Antibody Changes at a Leucine-Bearing Loop of a Streptococcal EIIA Protein

A leucine sits on a short loop between two helices, a hydrophobic side chain amid lysines and acidic residues. It marks the site studied here on EIIA 2 of the Streptococcus phosphoenolpyruvate-dependent sugar phosphotransferase system. The binder was an antibody Fv, with residues numbered sequentially along each chain. All structures and outcomes were computed from models of the interface, and none was measured.

Target sequence: MKNKLFKVYANKEFQNQTEVYDFLAKKISLDKAEQEVIIQRFVNREQIGSIQISEKVIMPHVVASGYGNHIFLIRPKIPISNWSTQIGDVSIIIVIIFEENVSSEIKSRLNNLIKNLMNPEFITLLKKESQNNLINKLNEL

Starting antibody: VH: QVQLKQSDAELVKPGASVKISCKASGYTSRRYAMHWVKQKPEQGLDWIGYIRLYTGETKYNEKFKDKVTLTADKSSSTASMHLNSLTSEDSAVYFCKRSRGAYEYWGQGTTLTVSS VL: DILMTQSHKFMSTSVGDRVSITCKASQDIKEDVAWYQQKPGRSPKVLIYSADEPSTGVPDRFTGSGSGTDFTLTISNVQSEDLTDYFCQQSEDVPLTFGVGTKLELK

Backbone model:
Amino acid sequence: MKNKLFKVYANKEFQNQTEVYDFLAKKISLDKAEQEVIIQRFVNREQIGSIQISEKVIMPHVVASGYGNHIFLIRPKIPISNWSTQIGDVSIIIVIIFEENVSSEIKSRLNNLIKNLMNPEFITLLKKESQNNLINKLNEL
Amino acid sequence: QVQLKQSDAELVKPGASVKISCKASGYTSRRYAMHWVKQKPEQGLDWIGYIRLYTGETKYNEKFKDKVTLTADKSSSTASMHLNSLTSEDSAVYFCKRSRGAYEYWGQGTTLTVSS
Amino acid sequence: DILMTQSHKFMSTSVGDRVSITCKASQDIKEDVAWYQQKPGRSPKVLIYSADEPSTGVPDRFTGSGSGTDFTLTISNVQSEDLTDYFCQQSEDVPLTFGVGTKLELK
């Protein structure tokens, strides 16, 4: 079975940051003790600097060995209010967790994603497209 | 390839203590929590607890808190479970397991028989 | 403790069929369920975690679904090697708890 780099959750309900990070940790690891470590890595990442990349769009990201390479696109059914004191409302969450050493192909796909995130038309696509269409378009990167 | 190798089957008398070990071998670049599970054929599976090999942090099922002590030796990548004051209710197969991301590795199981 | 109930201890099926095994939690556990396969004399093997995520190397015929309290493991195109025990496990709260299992038999 091939490891899928991109996963899309377009209609899930989340009330706050804690629920998002709990959900992500459970999708990354089978082990509850590991999940607690993963949550803390994302929380600590926000202490280092902003994860916001445009209005209502955030990109939580960490490099951590042993958890594989994942990119999650999360579009909550209802935008999350008060993500943090510095960010406020969130409509799109792009979560990245990578191994310390990744292939040049994976790096290229990440770079292509980041370039597209600077394009307002791509942000509009993320906000409006169906889950199936989103995953297809992301896999083309 | 990670493998978890458990110590051999044990036959012990009531009141004794026993130590079951679980050693990780093969390539590993990271220490994980090692979980322990008890299985009796008629009663299914019971989660015993875990130990984080690097820090020694433990969490126990309250059902086993006074029966079981978990330890770890990070230099040898070995987790151990010590069971005390054995009774026939402790006769079971005991498994260690660990997870990393979407992978889960199980030891082969250690059969403990407590007979009088 | 959270009780995990598998309502069918035994289920019969034919090779090539689709079968669904169910598990009910005594309280809301979100998606915090894993499905295990165990063959006689062998260690358990995780098939599905977080309700719908396949473990690495698990054949595509195994899928999981559900949230909250009701969860399903579906085996499409059942193979003879699938005729063994399946059980669910919750990981929402300590202690982690298991269903008693469902044995899948060839009819």

Antibody residues are marked heavy or light below, and all others belong to the target. In the starting model, CDR-H3 and light Tyr49 met the target's Leu30. Acidic residues of the light chain paired with Lys7, Lys12, Lys26 and Lys27, while the heavy chain reached Asp31, Ala33 and Glu36. Each variant was compared with the parent sequence, meaning the best design up to that point.

1. Heavy R30V + light E53D was predicted to impair binding. Heavy Arg30, in CDR-H1, had made no steady contact, whereas light Glu53, in CDR-L2, had formed salt bridges with Lys7 and Lys27. Aspartate keeps the charge with a shorter reach, which may have mattered. However, the variant could not be placed reliably on the target, and neither change could be blamed alone. Both were discarded.

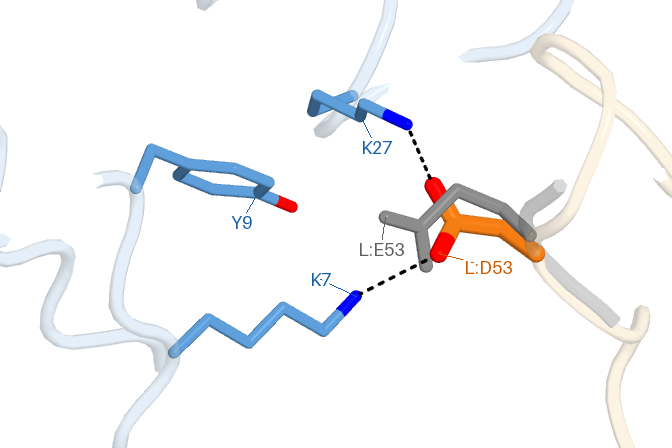
Light E53D is shown with the old side chain in gray, the new one in orange, and target Lys7, Tyr9 and Lys27 in blue. Throughout, dashed lines are the polar contacts of just the one model drawn; only those that persist from model to model count as bonds in the text.

2. With heavy S99N, computed binding went down. The serine in CDR-H3 had rested against both Leu30 and Asp31, but asparagine kept only the Leu30 contact. Its larger amide probably fitted less well against the loop, so serine stayed.

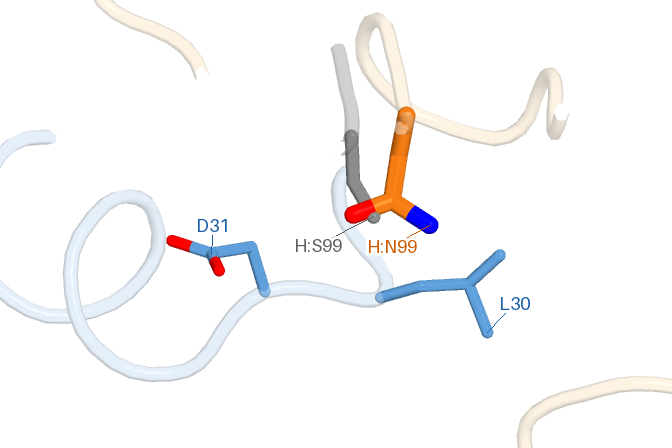
Heavy S99N is shown beside target Leu30 and Asp31.

3. Heavy R31N was expected to enhance affinity. The arginine in CDR-H1 had no lasting contact with the target, and the asparagine only grazed Ala33. Heavy Arg52 also lost its salt bridge to Glu36, so the contacts did not explain the gain. Removing a positive charge near a lysine-rich site may have contributed. The variant became the parent sequence.

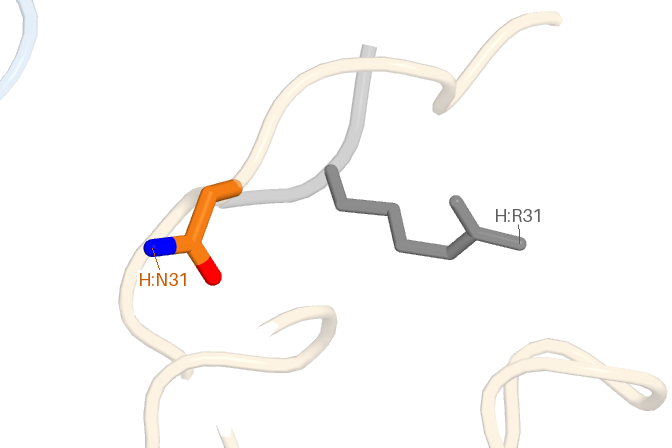
Heavy R31N is shown with the old antibody laid onto the new pose and no target residue near enough to draw.

4. The change light D52E was predicted to hurt binding. Either acid at this CDR-L2 position paired with Lys27. Elsewhere, salt bridges formed between heavy Arg52 and Glu36 and between light Glu53 and Lys27. Against this, light Ser50 lost its backbone hydrogen bond and packing with Lys27, and heavy Ser99 came away from Asp31. In this setting the longer side chain seemed to trade close fit for charge pairs, and it was not kept.

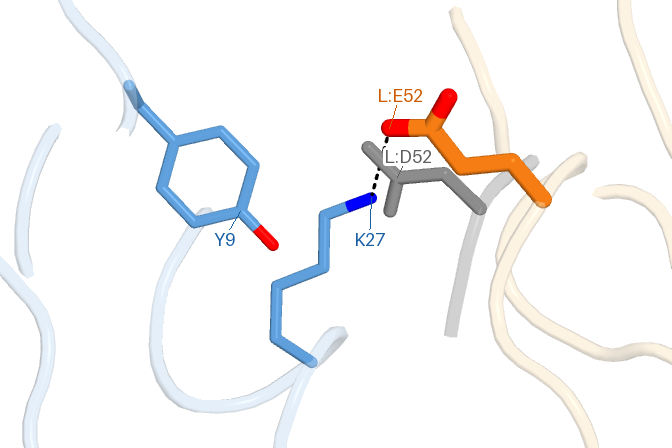
Light D52E is shown near target Tyr9 and Lys27.

5. When heavy A33L + light D52E + light P54Q was introduced, the modelled interface improved. Heavy Ala33, in CDR-H1, had only brushed Asp31; leucine made a backbone hydrogen bond to it and lay against the target's Ala33. Light Glu52 now reached Lys12 as well as Lys27, while neither residue at light position 54, in CDR-L2, made steady contact. Heavy Arg52 regained Glu36, light Glu31 added a salt bridge to Lys27, and light Ser50 exchanged a hydrogen bond to the Lys26 backbone for one to Lys27. Since light D52E alone had been unfavorable, its companions presumably offset it or altered its setting. All three changes were carried forward.

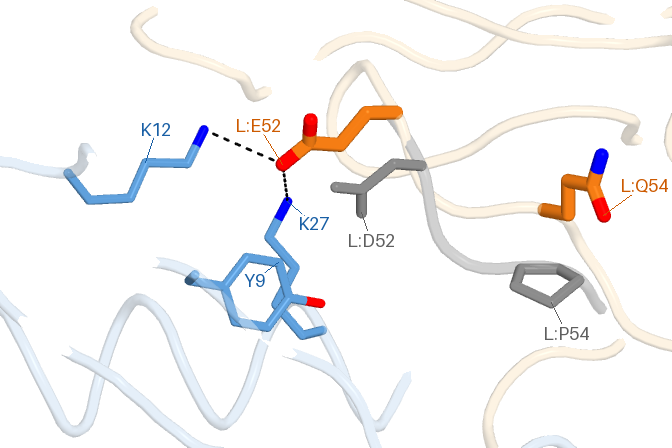
Light D52E and light P54Q are shown with target Tyr9, Lys12 and Lys27.

6. Heavy Y32W + heavy R52K + heavy R100N was expected to reduce affinity sharply. In CDR-H2, lysine failed to keep the salt bridge from heavy Arg52 to Glu36. The tryptophan in CDR-H1 skimmed Glu34 instead of Asp31 and Ala33, and the asparagine in CDR-H3 lay against Tyr67, where arginine had grazed Glu34 and Gly66. The antibody shifted, separating heavy Leu33 from Asp31 and heavy Ser99 from Leu30 and Asp31, and bringing light Lys30 near the like-charged Lys26. New bonds from heavy His35 to Asp31 and light Glu92 to Lys32 evidently did not compensate. No single cause could be assigned, and the parent sequence was retained.

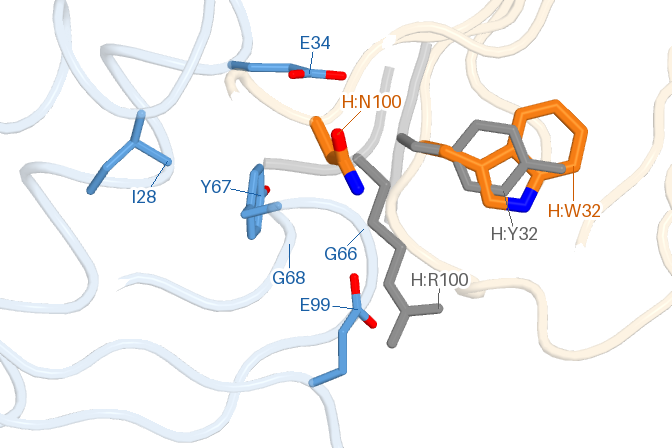
Heavy R100N and heavy Y32W are shown near target Glu34, Gly66 and Tyr67, with the old antibody laid onto the new pose.

7. For heavy Y103L + light T56I, the modelled interface deteriorated greatly. Tyrosine and leucine at this CDR-H3 position both made only glancing contact with Leu30, and light position 56, in CDR-L2, had no steady partner before or after. Yet the pose moved. Heavy Leu33 and heavy Ser99 lost Asp31, although heavy His35 gained a hydrogen bond to it, and heavy Arg52 switched from Glu36 to Glu34. The aromatic ring may have supported the shape of CDR-H3, but the paired changes left that uncertain. Neither was adopted.

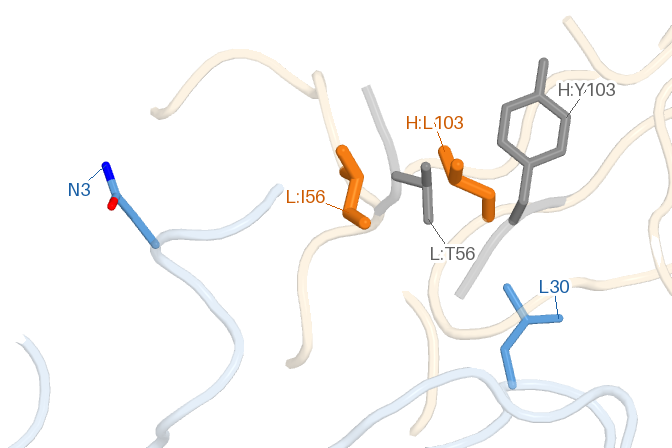
Heavy Y103L and light T56I are shown with target Asn3 and Leu30.

8. Light Y49K was predicted to impair binding severely. This framework tyrosine had hydrogen-bonded to the Lys27 backbone and packed against Lys27 and Leu30. With lysine, no dependable pose emerged. The likely reason was that a flat ring suited to nonpolar packing had given way to a flexible positive side chain beside the target's own lysines. Tyrosine remained.

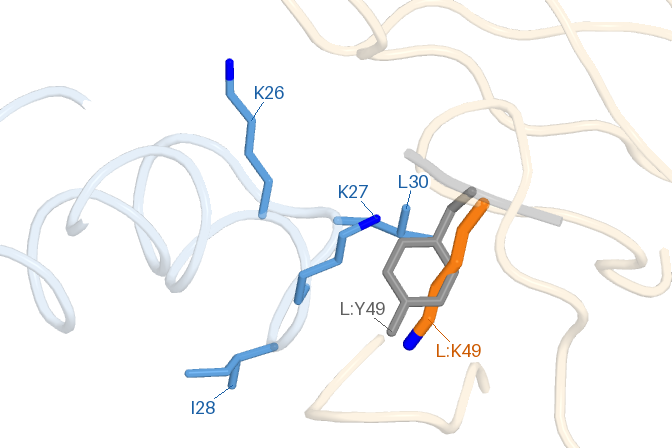
Light Y49K is shown among target Lys26, Lys27, Ile28 and Leu30.

9. Computed binding went up with heavy L33E + heavy S99A. Heavy Glu33 kept the backbone hydrogen bond to Asp31, although it brought a like charge close to that residue. It no longer packed on the target's Ala33, a contact that heavy Arg52 took up. Heavy Ala99 covered Leu30 and Asp31 just as serine had, suggesting that the hydroxyl was dispensable and that a methyl group suited the leucine. The two contributions could not be separated, and both changes entered the parent sequence.

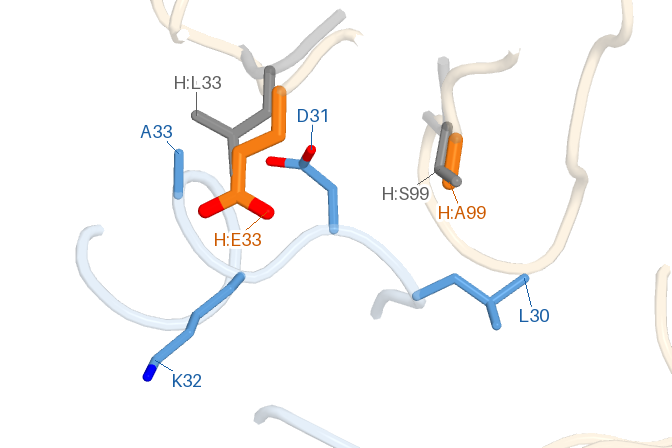
Heavy L33E and heavy S99A are shown along target Leu30, Asp31, Lys32 and Ala33.

10. Heavy A99R was expected to hurt binding badly. Arginine preserved the packing on Leu30 and Asp31 and even added a hydrogen bond to the Leu30 backbone, so the contacts alone did not account for the loss. Together with the asparagine variant, the result suggested that this position had room only for a small side chain. Alanine was kept.

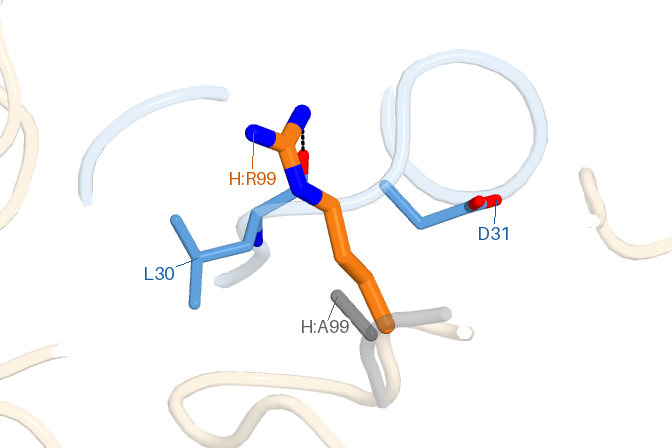
Heavy A99R is shown beside target Leu30 and Asp31.

11. The combination heavy R30T + heavy R100Y + heavy E104M was predicted to reduce affinity. In the parent sequence, heavy Arg30 had come to lie against Tyr67, hydrogen-bonding to it and to the Ser65 backbone; threonine kept none of this. In CDR-H3, tyrosine grazed Glu34 and Gly66 as arginine had, and methionine packed more fully on Leu30 than glutamate had. That extra nonpolar contact was not enough, and the source of the decline was unresolved. The changes were dropped.

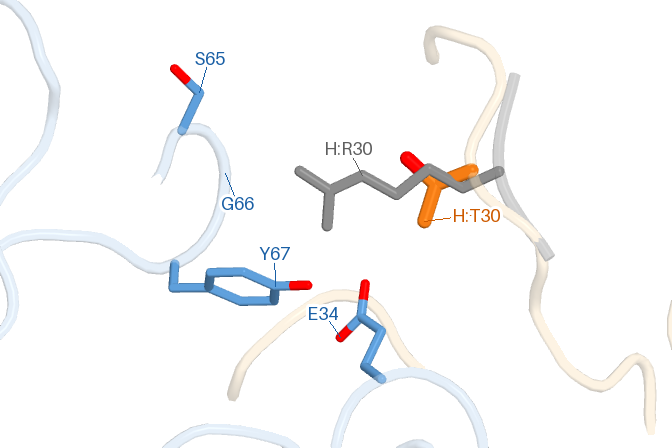
Heavy R30T is shown near target Glu34, Ser65, Gly66 and Tyr67.

12. Heavy R30I left computed binding essentially unchanged. Isoleucine also gave up the contacts with Ser65 and Tyr67, so these apparently contributed little. This pointed toward the CDR-H3 changes as the more likely trouble in the preceding variant. The parent sequence stood.

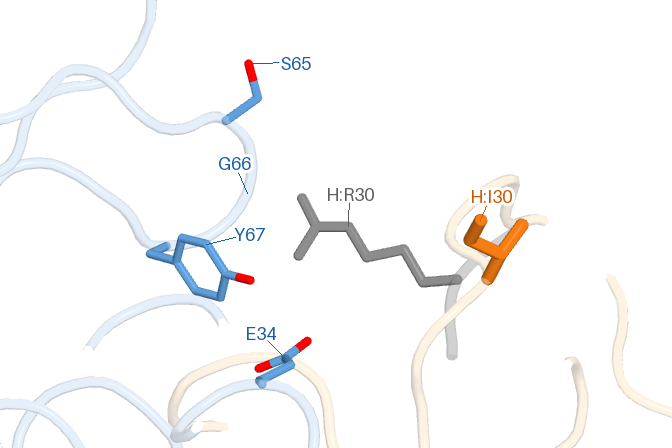
Heavy R30I is shown near target Glu34, Ser65, Gly66 and Tyr67.

13. Light E53V + light L96Y was predicted to improve binding. Valine gave up the glutamate's salt bridges to Lys7 and Lys27 and its contacts with Tyr9, but still packed on Lys27. Light Glu52 gained a hydrogen bond to Tyr9 while losing Lys12, and light Ser50 returned its hydrogen bond from Lys27 to the Lys26 backbone. In CDR-L3, tyrosine lay against Lys32, where leucine had made no steady contact, and heavy Glu33 joined it there. Packing along the hydrocarbon portions of the lysines may have outweighed the lost charge pairs, though neither change was tested alone. Both were carried forward.

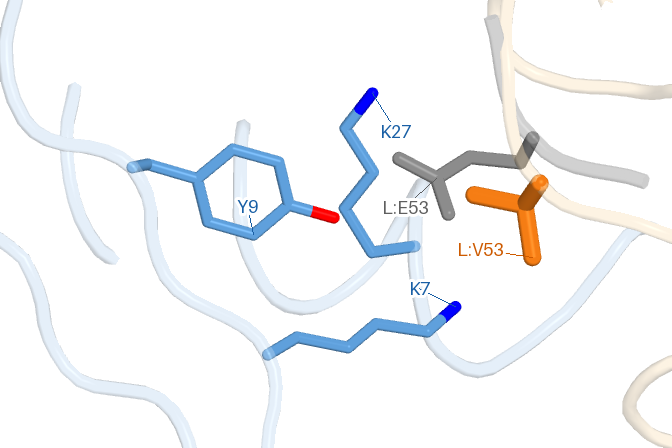
Light E53V is shown with target Lys7, Tyr9 and Lys27.

14. With heavy R30D, the modelled interface was neither better nor worse. Heavy Arg30 no longer held any steady contact in this parent sequence, and aspartate made none. Tolerance of a charge reversal was consistent with a peripheral position, and the change was not retained.

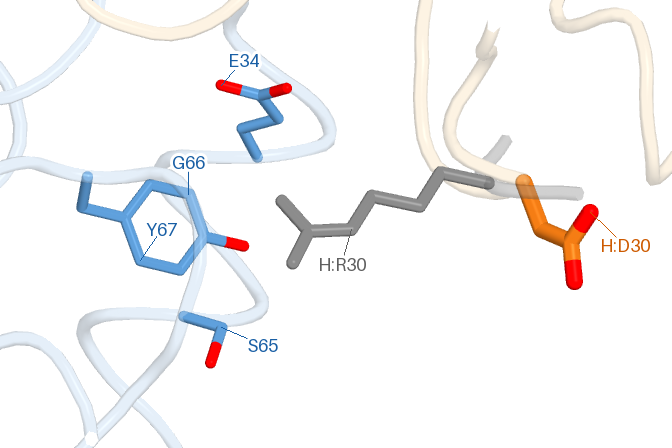
Heavy R30D is shown near target Glu34, Ser65, Gly66 and Tyr67.

The best design was variant 13, which had a confidently modelled interface and was predicted to bind far better than the start. It carried heavy R31N + A33E + S99A and light D52E + E53V + P54Q + L96Y.

Final antibody: VH: QVQLKQSDAELVKPGASVKISCKASGYTSRNYEMHWVKQKPEQGLDWIGYIRLYTGETKYNEKFKDKVTLTADKSSSTASMHLNSLTSEDSAVYFCKRARGAYEYWGQGTTLTVSS VL: DILMTQSHKFMSTSVGDRVSITCKASQDIKEDVAWYQQKPGRSPKVLIYSAEVQSTGVPDRFTGSGSGTDFTLTISNVQSEDLTDYFCQQSEDVPYTFGVGTKLELK

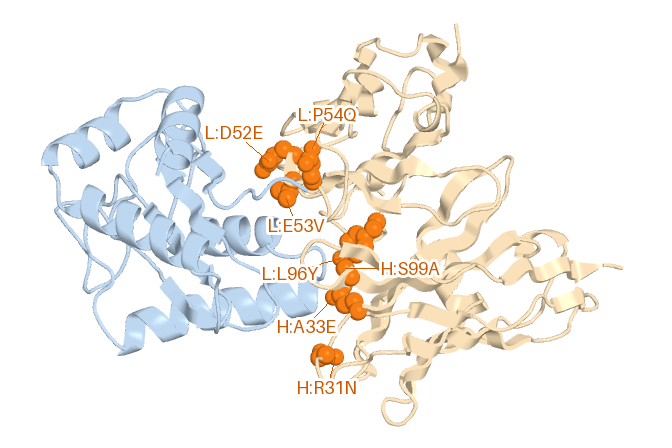
The final complex is shown with the target in pale blue, the antibody in pale orange, and side chains that differ from the start as orange spheres.

The predictions favored a close fit along the target from Lys26 to Ala33. Leu30 was best met by the aromatic light Tyr49, a small residue at heavy position 99, and a backbone hydrogen bond from heavy Gly101. The backbone of heavy Glu33 held Asp31, and heavy Arg52 covered Ala33 while pairing with Glu36. The lysines accepted both charge and packing: light Glu31, Asp32 and Glu52 supplied acids for Lys12, Lys26 and Lys27, light Ser50 added hydrogen bonds, and light Val53 and Tyr96 lay against Lys27 and Lys32. Heavy position 30 tolerated quite different side chains. The models argued against larger residues at heavy position 99, a positive charge in place of light Tyr49, and combinations that shifted the heavy chain's grip on the Leu30–Asp31 loop, even when new polar contacts appeared.